# Substitutions in a nanobody against a Lokiarchaeota Roadblock/LAMTOR2 protein

Target, a Roadblock/LAMTOR2 domain-containing protein from Candidatus Lokiarchaeota (possibly one domain of it): MSLNESDAQELSAYLANITSNTELDALALVSREGMRLAFSAVPGYKINPDSLCAMGAVLLQSGEESVAKIGFNKLIEVVLRGKKSFMVISSAGRFFLIGASQVIQDLGKTVTVFRYYAGKIAEIYP

Starting nanobody, numbered sequentially rather than by an antibody scheme: EVQLQASGGGLVQAGGSLRLSCAASGSSISYYVMAWYRQSPGKERELVAKSSSGGTEYADSVKGRFTISNDAAKNTVDLQMNSLKPEDTAVYYCNAERPPPGRPRTISFDVWGQGTQVTVSS

A model of the two together, with the target as the first chain:
């Protein structure tokens, strides 16, 4: 799946708002199959963006299967928190968002911002 | 908006050659960083070759055997694949990436073509 120019332009504002309101090193918009559709990172970012997207797809799918197996509500996000780093993966309709940081300044804010914009994306691109 | 159509895949004997072509429409390839990726079953999608204004870049596994070339007049990006090995068997994807102009933190957007299967028999 690929974004057309109209979709890319509309999503650009949402992604820019995420980057301006969080301390993420990298942000990606990804198809449910793990294909990179949009990517932003700090200069000199070293992690392979396609590997990041593929990891996010696997983690999201595993999380979805896990909560379904135990009868929990539908999964909306996965948070991987290390001592000084994190990754957030949020369902966004036909897409998902993945963000990563090698610092933790305000993970709660980051999750809140992701959830908000993932919801906006899901409303437009179910 | 750019749309990409990959073609040229097929079955070929080891040691043979194959030329993949990616036809772009709706926009000029000169506005994009054009690339070929591939994905084998059970493996991550990997960069094979990338072509930009700064030059070309190749995966180590294909360097010296594969050549990416842009033709702005035909609006195509080709991948010439020589000395093919069974390990080159994969679905090959054309990709166009457009970095936004002039921002300290840029958001790039990707367009993917449909895959074309390359199978190299021993």

The site comprises the target's N-terminal residues, a helix face from E5 to S20, and the strand L37 to A41 with its flanking loops. The binder's CDR3 pairs with that strand through the backbones of S108 and D110, while I107 and F109 lie against the helix. Binder framework residues reach target N4, M35, R36 and S51.

Every structure and outcome here is computed, so effects on binding are plausible estimates, not measurements. Each trial modifies the incumbent, the best design so far, and is compared with it.

## Trial 1: S108->F

Binder S108 hydrogen-bonds to the backbone of target F39. With phenylalanine here, predicted binding is reduced. The variant has no reliable pose, so contacts cannot explain the loss, though a bulky ring may be awkward at the paired strands.

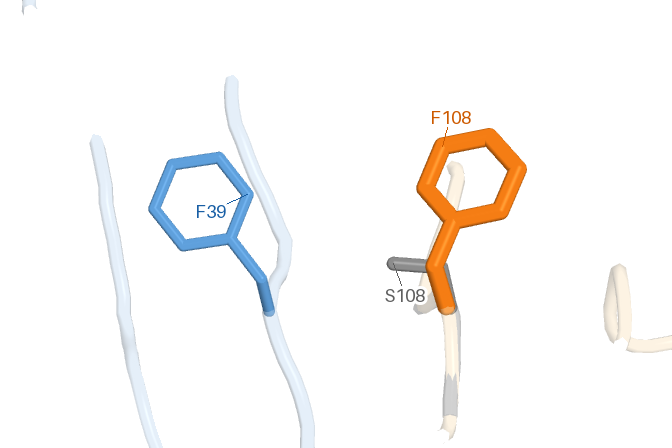
S108->F beside target F39, with the old side chain gray, the new one orange and target residues blue. Dashes in these pictures mark polar contacts in a single prediction; the text follows the consensus of the predictions, so the two can differ.

## Trial 2: S108->P, F109->R

Alongside the S108 pairing, binder F109 rests on target L3, A8, S12, L15 and A38. The double substitution is inferior by the score, and its placement is uncertain. Either change could be responsible: proline lacks the amide hydrogen used in strand pairing, and arginine brings charge to a largely nonpolar patch.

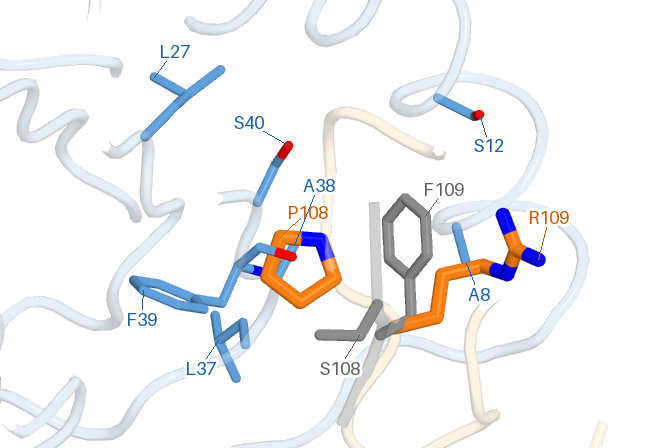
F109->R and S108->P laid onto the earlier pose, near target A8, S12 and L37 to S40.

## Trial 3: P100->I, R105->N

Binder P100 has no persistent target contact, while R105 touches target T19 and hydrogen-bonds to the backbones of L24 and D25. The result is a large predicted gain, and this variant becomes the incumbent.

I100 also lacks a stable contact, and N105 sits against target A41. Binder P104 now meets T19 and R103 makes a backbone hydrogen bond to S20, while S108 loses one bond to F39 but stays paired. Removing the proline may let the loop settle differently, but this trial cannot separate the two changes.

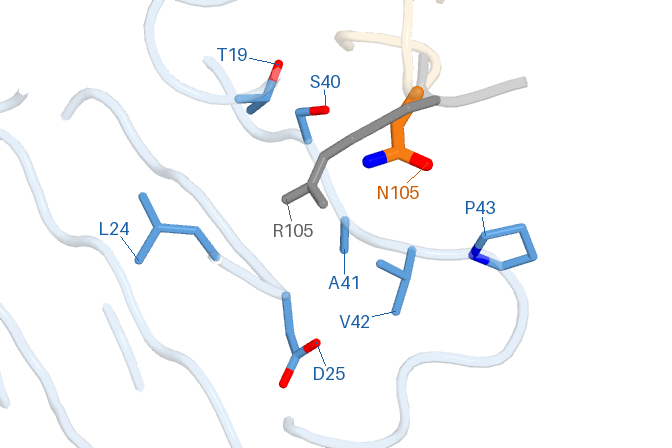
R105->N among target T19, L24, D25 and S40 to P43.

## Trial 4: D110->G

Binder D110 forms a salt bridge with target R36 and pairs with the L37 backbone. Glycine gives a predicted loss. The pairing survives and binder E97 takes up a salt bridge to R36, apparently without making up for the aspartate. Glycine may also loosen the strand.

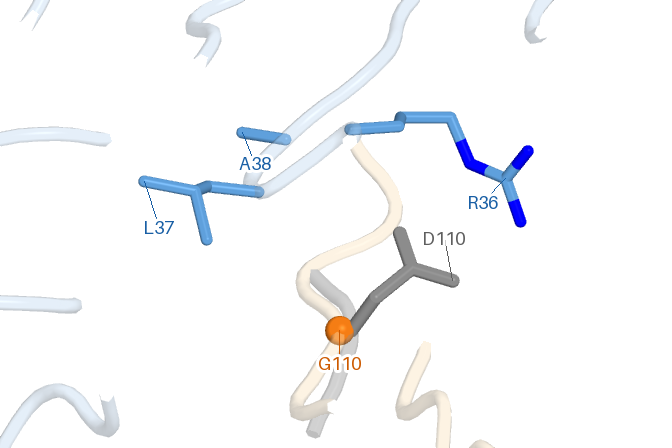
D110->G beside target R36, L37 and A38.

## Trial 5: I100->D, R103->L, N105->R, I107->V

In the incumbent, I100 has no lasting contact, R103 bonds to target S20, N105 touches A41, and I107 covers S12, L15, A16 and S40. Predicted binding is sharply reduced.

D100 hydrogen-bonds to target S12, and R105 reaches T19, A41 and the L24 and D25 backbones. However, L103 has no stable contact, V107 keeps only L15 and S40, and the binder's E1 and P104 lose their hold on N4 and T19. Thinner coverage of the helix is a plausible cause.

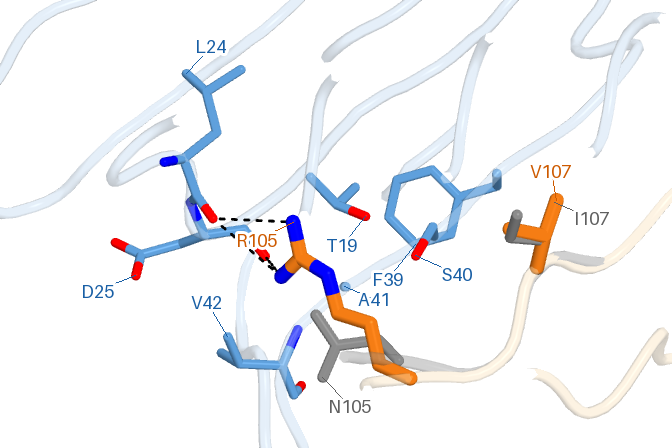
N105->R and I107->V near target T19, L24, D25 and F39 to V42.

## Trial 6: R103->D, I107->F, S108->N, F109->L

These substitutions replace the binder residues that bond to target S20 and F39, along with the two hydrophobic side chains against the helix. The variant is far inferior by the score. No dependable pose emerges, so it is only a guess that reshaping both 107 and 109 spoils the fit.

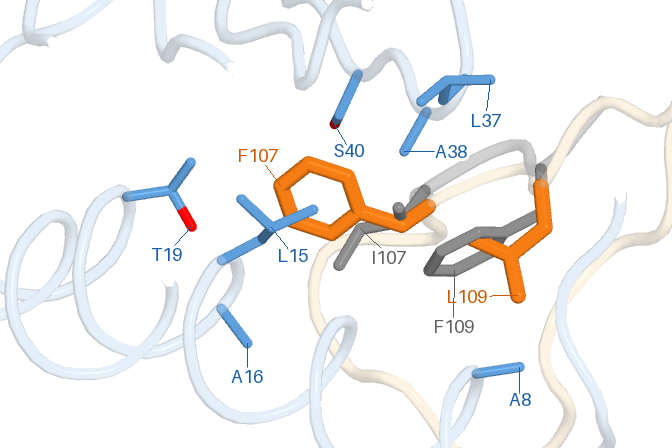
I107->F and F109->L near target A8, L15, A16, T19, A38 and S40.

## Trial 7: S108->V

The incumbent's S108 contacts target F39 backbone to backbone. Predicted binding is essentially unchanged, and serine stays. V108 keeps the pairing, and binder I100 now touches target A8. The hydroxyl appears dispensable, and valine generally suits strands.

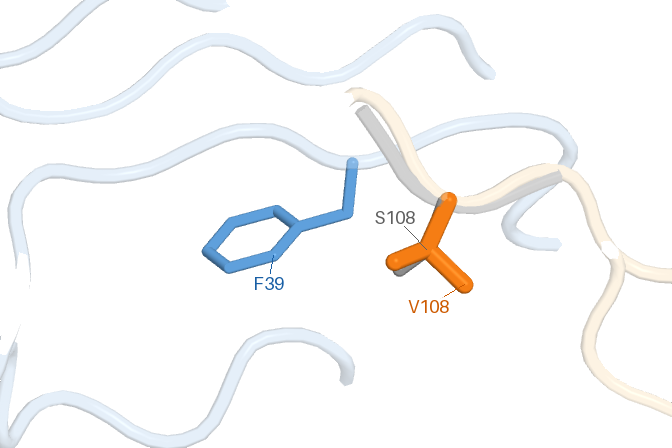
S108->V beside target F39.

## Trial 8: R103->K, D110->E

Binder R103 has its backbone bond to target S20, and D110 engages R36 and L37. Although both charges are conserved, the pair brings a predicted loss.

E110 retains the salt bridge and pairing, but K103 only grazes target A16, T19 and S20, and binder E44 leaves A54. The missing S20 bond may matter, though a cost from the longer acid cannot be excluded.

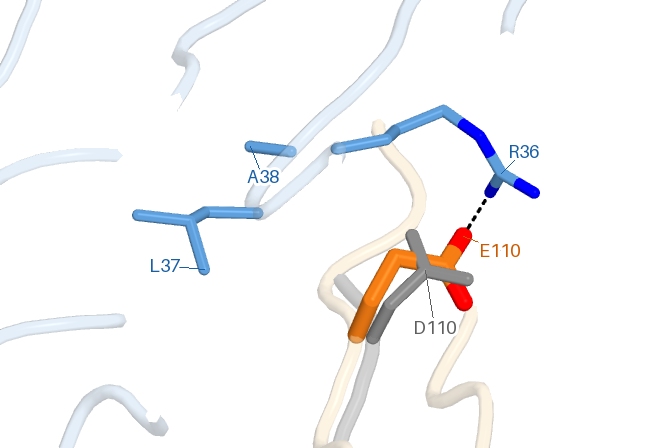
D110->E beside target R36, L37 and A38.

## Trial 9: I107->V, S108->R, F109->L, D110->R

This binder stretch pairs with the target strand, covers part of the helix and bridges to R36. By the score, the variant is far inferior, and its position on the target is unresolved. Smaller hydrophobic side chains could leave gaps, and R110 would be expected to repel target R36.

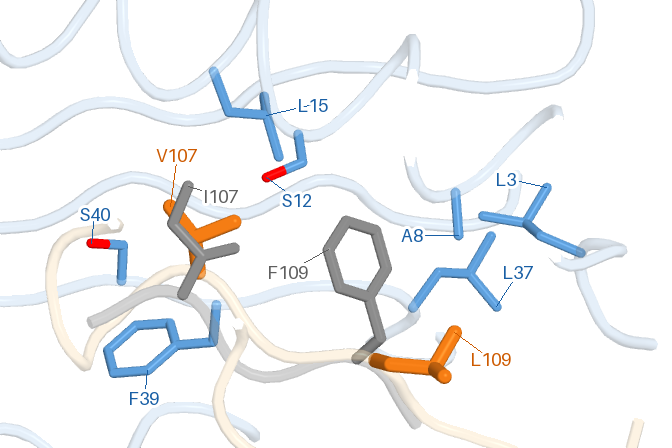
F109->L and I107->V laid onto the earlier pose, near target L3, A8, S12, L15 and S40.

## Trial 10: N105->R

Binder N105 touches only target A41. Restoring arginine improves predicted binding and gives a new incumbent.

R105 lies along target A41 and V42 and hydrogen-bonds to the L24 backbone, a reach asparagine probably lacks. Binder P104 gains A16, while I107 loses it and R103 loses its S20 bond. The design now differs from the start only by P100->I, which isolates that substitution as the source of the gain so far.

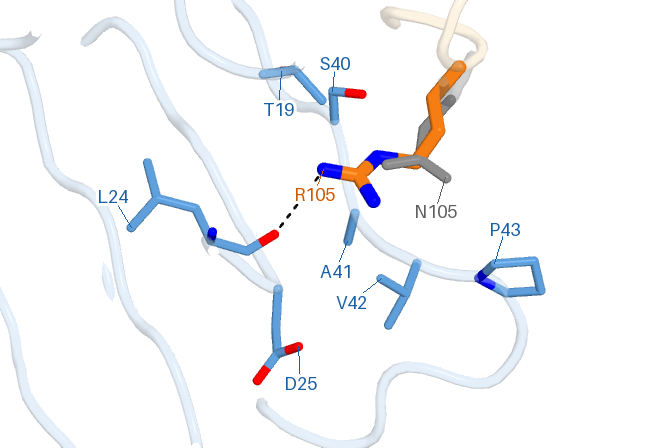
N105->R among target T19, L24, D25 and S40 to P43.

## Trial 11: P104->N, I107->T, S108->E, F109->W

Binder P104 rests on target A16 and T19, I107 on S12, L15 and S40, and F109 on L3, A8, S12 and A38; S108 pairs with F39. A large predicted loss follows.

W109 adds target L11, L29 and a hydrogen bond to S12, E108 stays paired, and binder R98 bridges to E5. Yet N104 and T107 both leave the helix, with T107 holding only S40, and binder T106 loses its backbone bond to S40. Lost nonpolar packing may outweigh the additions.

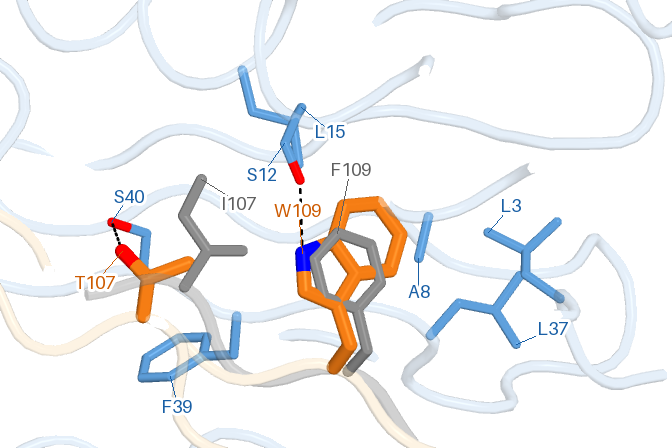
F109->W and I107->T near target L3, A8, S12, L15, F39 and S40.

## Trial 12: Y31->N, P99->R, G102->T, V111->F

Binder Y31 in CDR1 and P99 and G102 in CDR3 have no consistent target contacts, while V111 touches target S2. The variant is superior by the score, and all four substitutions are carried forward.

F111 spreads over target L3, N4 and E5, and T102 takes the A16 contact that P104 gives up. Target E5 also gains a hydrogen bond from binder Y32 and a salt bridge from R98. N31 and R99 make no lasting contact. Broader coverage of the helix and its N-terminal approach probably helps, though no single change is isolated.

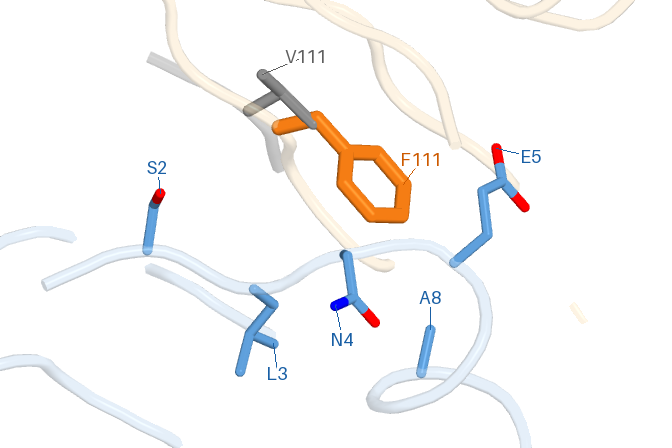
V111->F beside target S2 to E5 and A8.

## Trial 13: P104->R, F111->V

In the new incumbent, P104 lies on target T19 and S20, and F111 on L3, N4 and E5. Predicted binding is reduced.

R104 merely brushes the helix, and V111 returns to S2. Binder Y32 loses E5, and the R103 bond to S20, present again in the incumbent, disappears. New contacts from R105 to T19 and S108 to F39 seem insufficient to offset weaker packing at both ends of the helix.

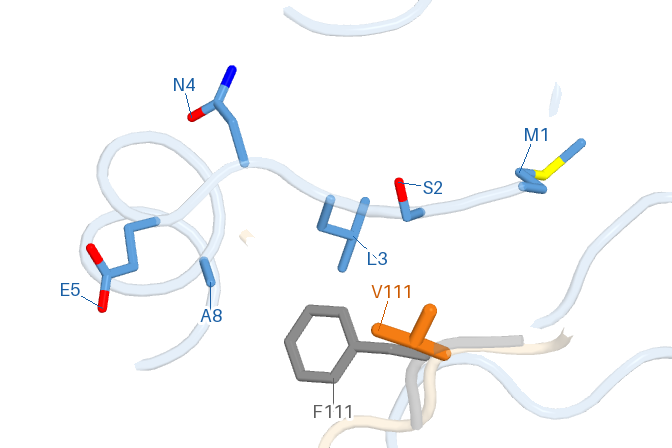
F111->V beside target M1 to E5 and A8.

## Trial 14: S52->T, S53->A

Neither of these binder CDR2 serines has a regular target contact. The variant is about level by the score, and the incumbent stands. The replacements also stay clear of the target, which likely explains the tie.

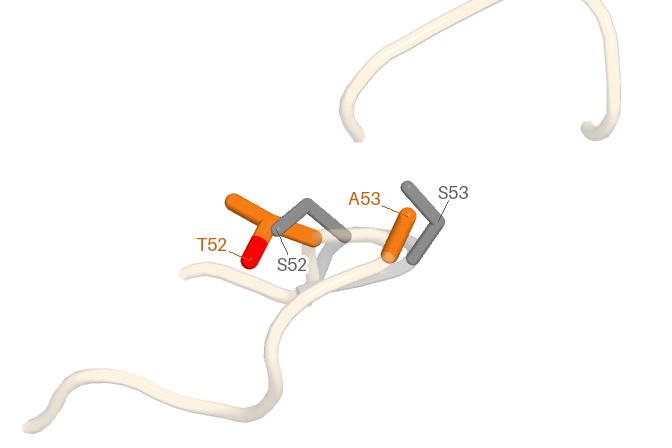
S52->T and S53->A, with no target residue near enough to draw.

## Trial 15: R103->K, R105->K, S108->K, D110->Y

Binder R103 bonds to target S20, R105 to L24 and S108 to F39, while D110 engages R36 and L37. The combination is a predicted loss.

Strand pairing persists, and Y110 contacts target R36 to A38, but offers R36 a hydrogen bond in place of the salt bridge. K105 keeps A41 and V42 without the L24 bond, K103 makes only glancing contact, and binder I107 leaves S40. Losing several polar anchors together is the likely cost.

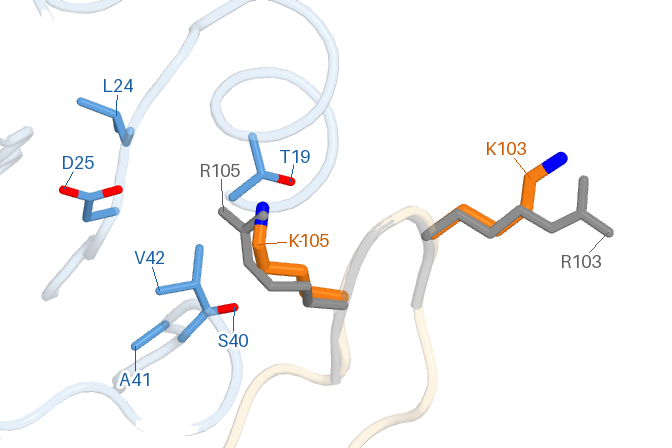
R105->K and R103->K near target T19, L24, D25 and S40 to V42.

## Trial 16: I100->D, T102->K

Binder I100 now sits against target A8 and S12, and T102 against A16. The variant is inferior by the score.

D100 and binder R103 hydrogen-bond to target S12, but K102 has no stable contact, R103 loses S20, and P104 lifts off T19 and S20. Charged side chains seem a poor match for these small helix residues, even with new hydrogen bonds.

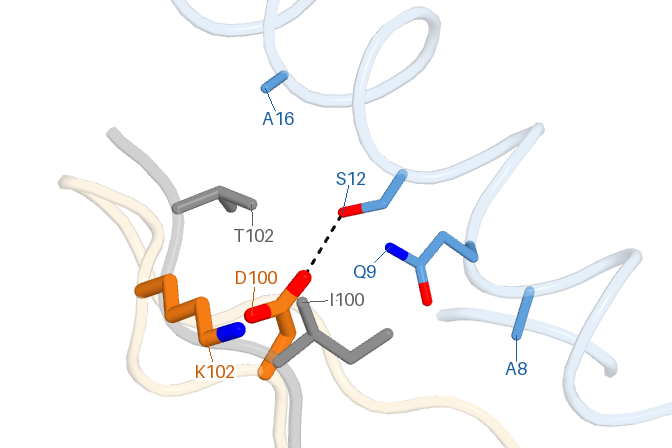
I100->D and T102->K near target A8, Q9, S12 and A16.

## Trial 17: N95->E, R105->S

Binder N95 lightly contacts target R36, and R105 spans L24, A41 and V42. Together the substitutions reduce predicted binding.

E95 forms a salt bridge with R36, while S105 reaches only S40, through a hydrogen bond. Binder R103 loses S20 and I107 loses S40. The short serine probably gives up more than the salt bridge adds, in keeping with arginine's advantage over asparagine.

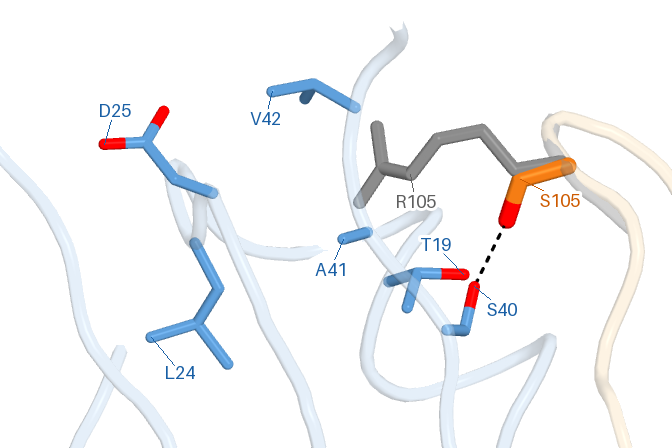
R105->S among target T19, L24, D25 and S40 to V42.

## What the target wants from a binder

The best design comes from trial 12 and carries Y31->N, P99->R, P100->I, G102->T and V111->F. It is far superior to the start by the score, with a confidently predicted interface.

Final sequence: EVQLQASGGGLVQAGGSLRLSCAASGSSISNYVMAWYRQSPGKERELVAKSSSGGTEYADSVKGRFTISNDAAKNTVDLQMNSLKPEDTAVYYCNAERRIPTRPRTISFDFWGQGTQVTVSS

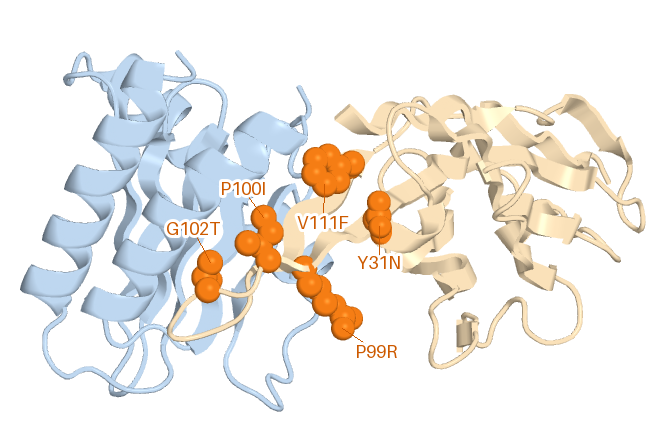
The final complex, with the target pale blue, the binder pale orange and side chains that differ from the start as orange spheres.

The predictions favor a CDR3 that pairs with target L37 and F39 through binder positions 110 and 108 while covering the neighboring helix with mostly nonpolar side chains. Isoleucine at 100 has the clearest support. I107 and F109 form the hydrophobic center, and T102, P104 and F111 extend the coverage, although these were only varied in combination. Serine and valine serve about equally at 108.

Around that center, the models prefer aspartate at 110 for target R36 and arginine at 105 for the L24 backbone, A41 and V42. Binder Y32 and R98 engage target E5, R103 makes a backbone bond to S20, and framework Y37, E44, R45 and W112 hold target M35, R36 and S51.

The predictions argue against phenylalanine at 108, glycine at 110 and shorter side chains at 105. Combinations that put charge at 100 or replace I107, F109 or P104 also fare worse, and added hydrogen bonds do not rescue variants that give up packing on the helix.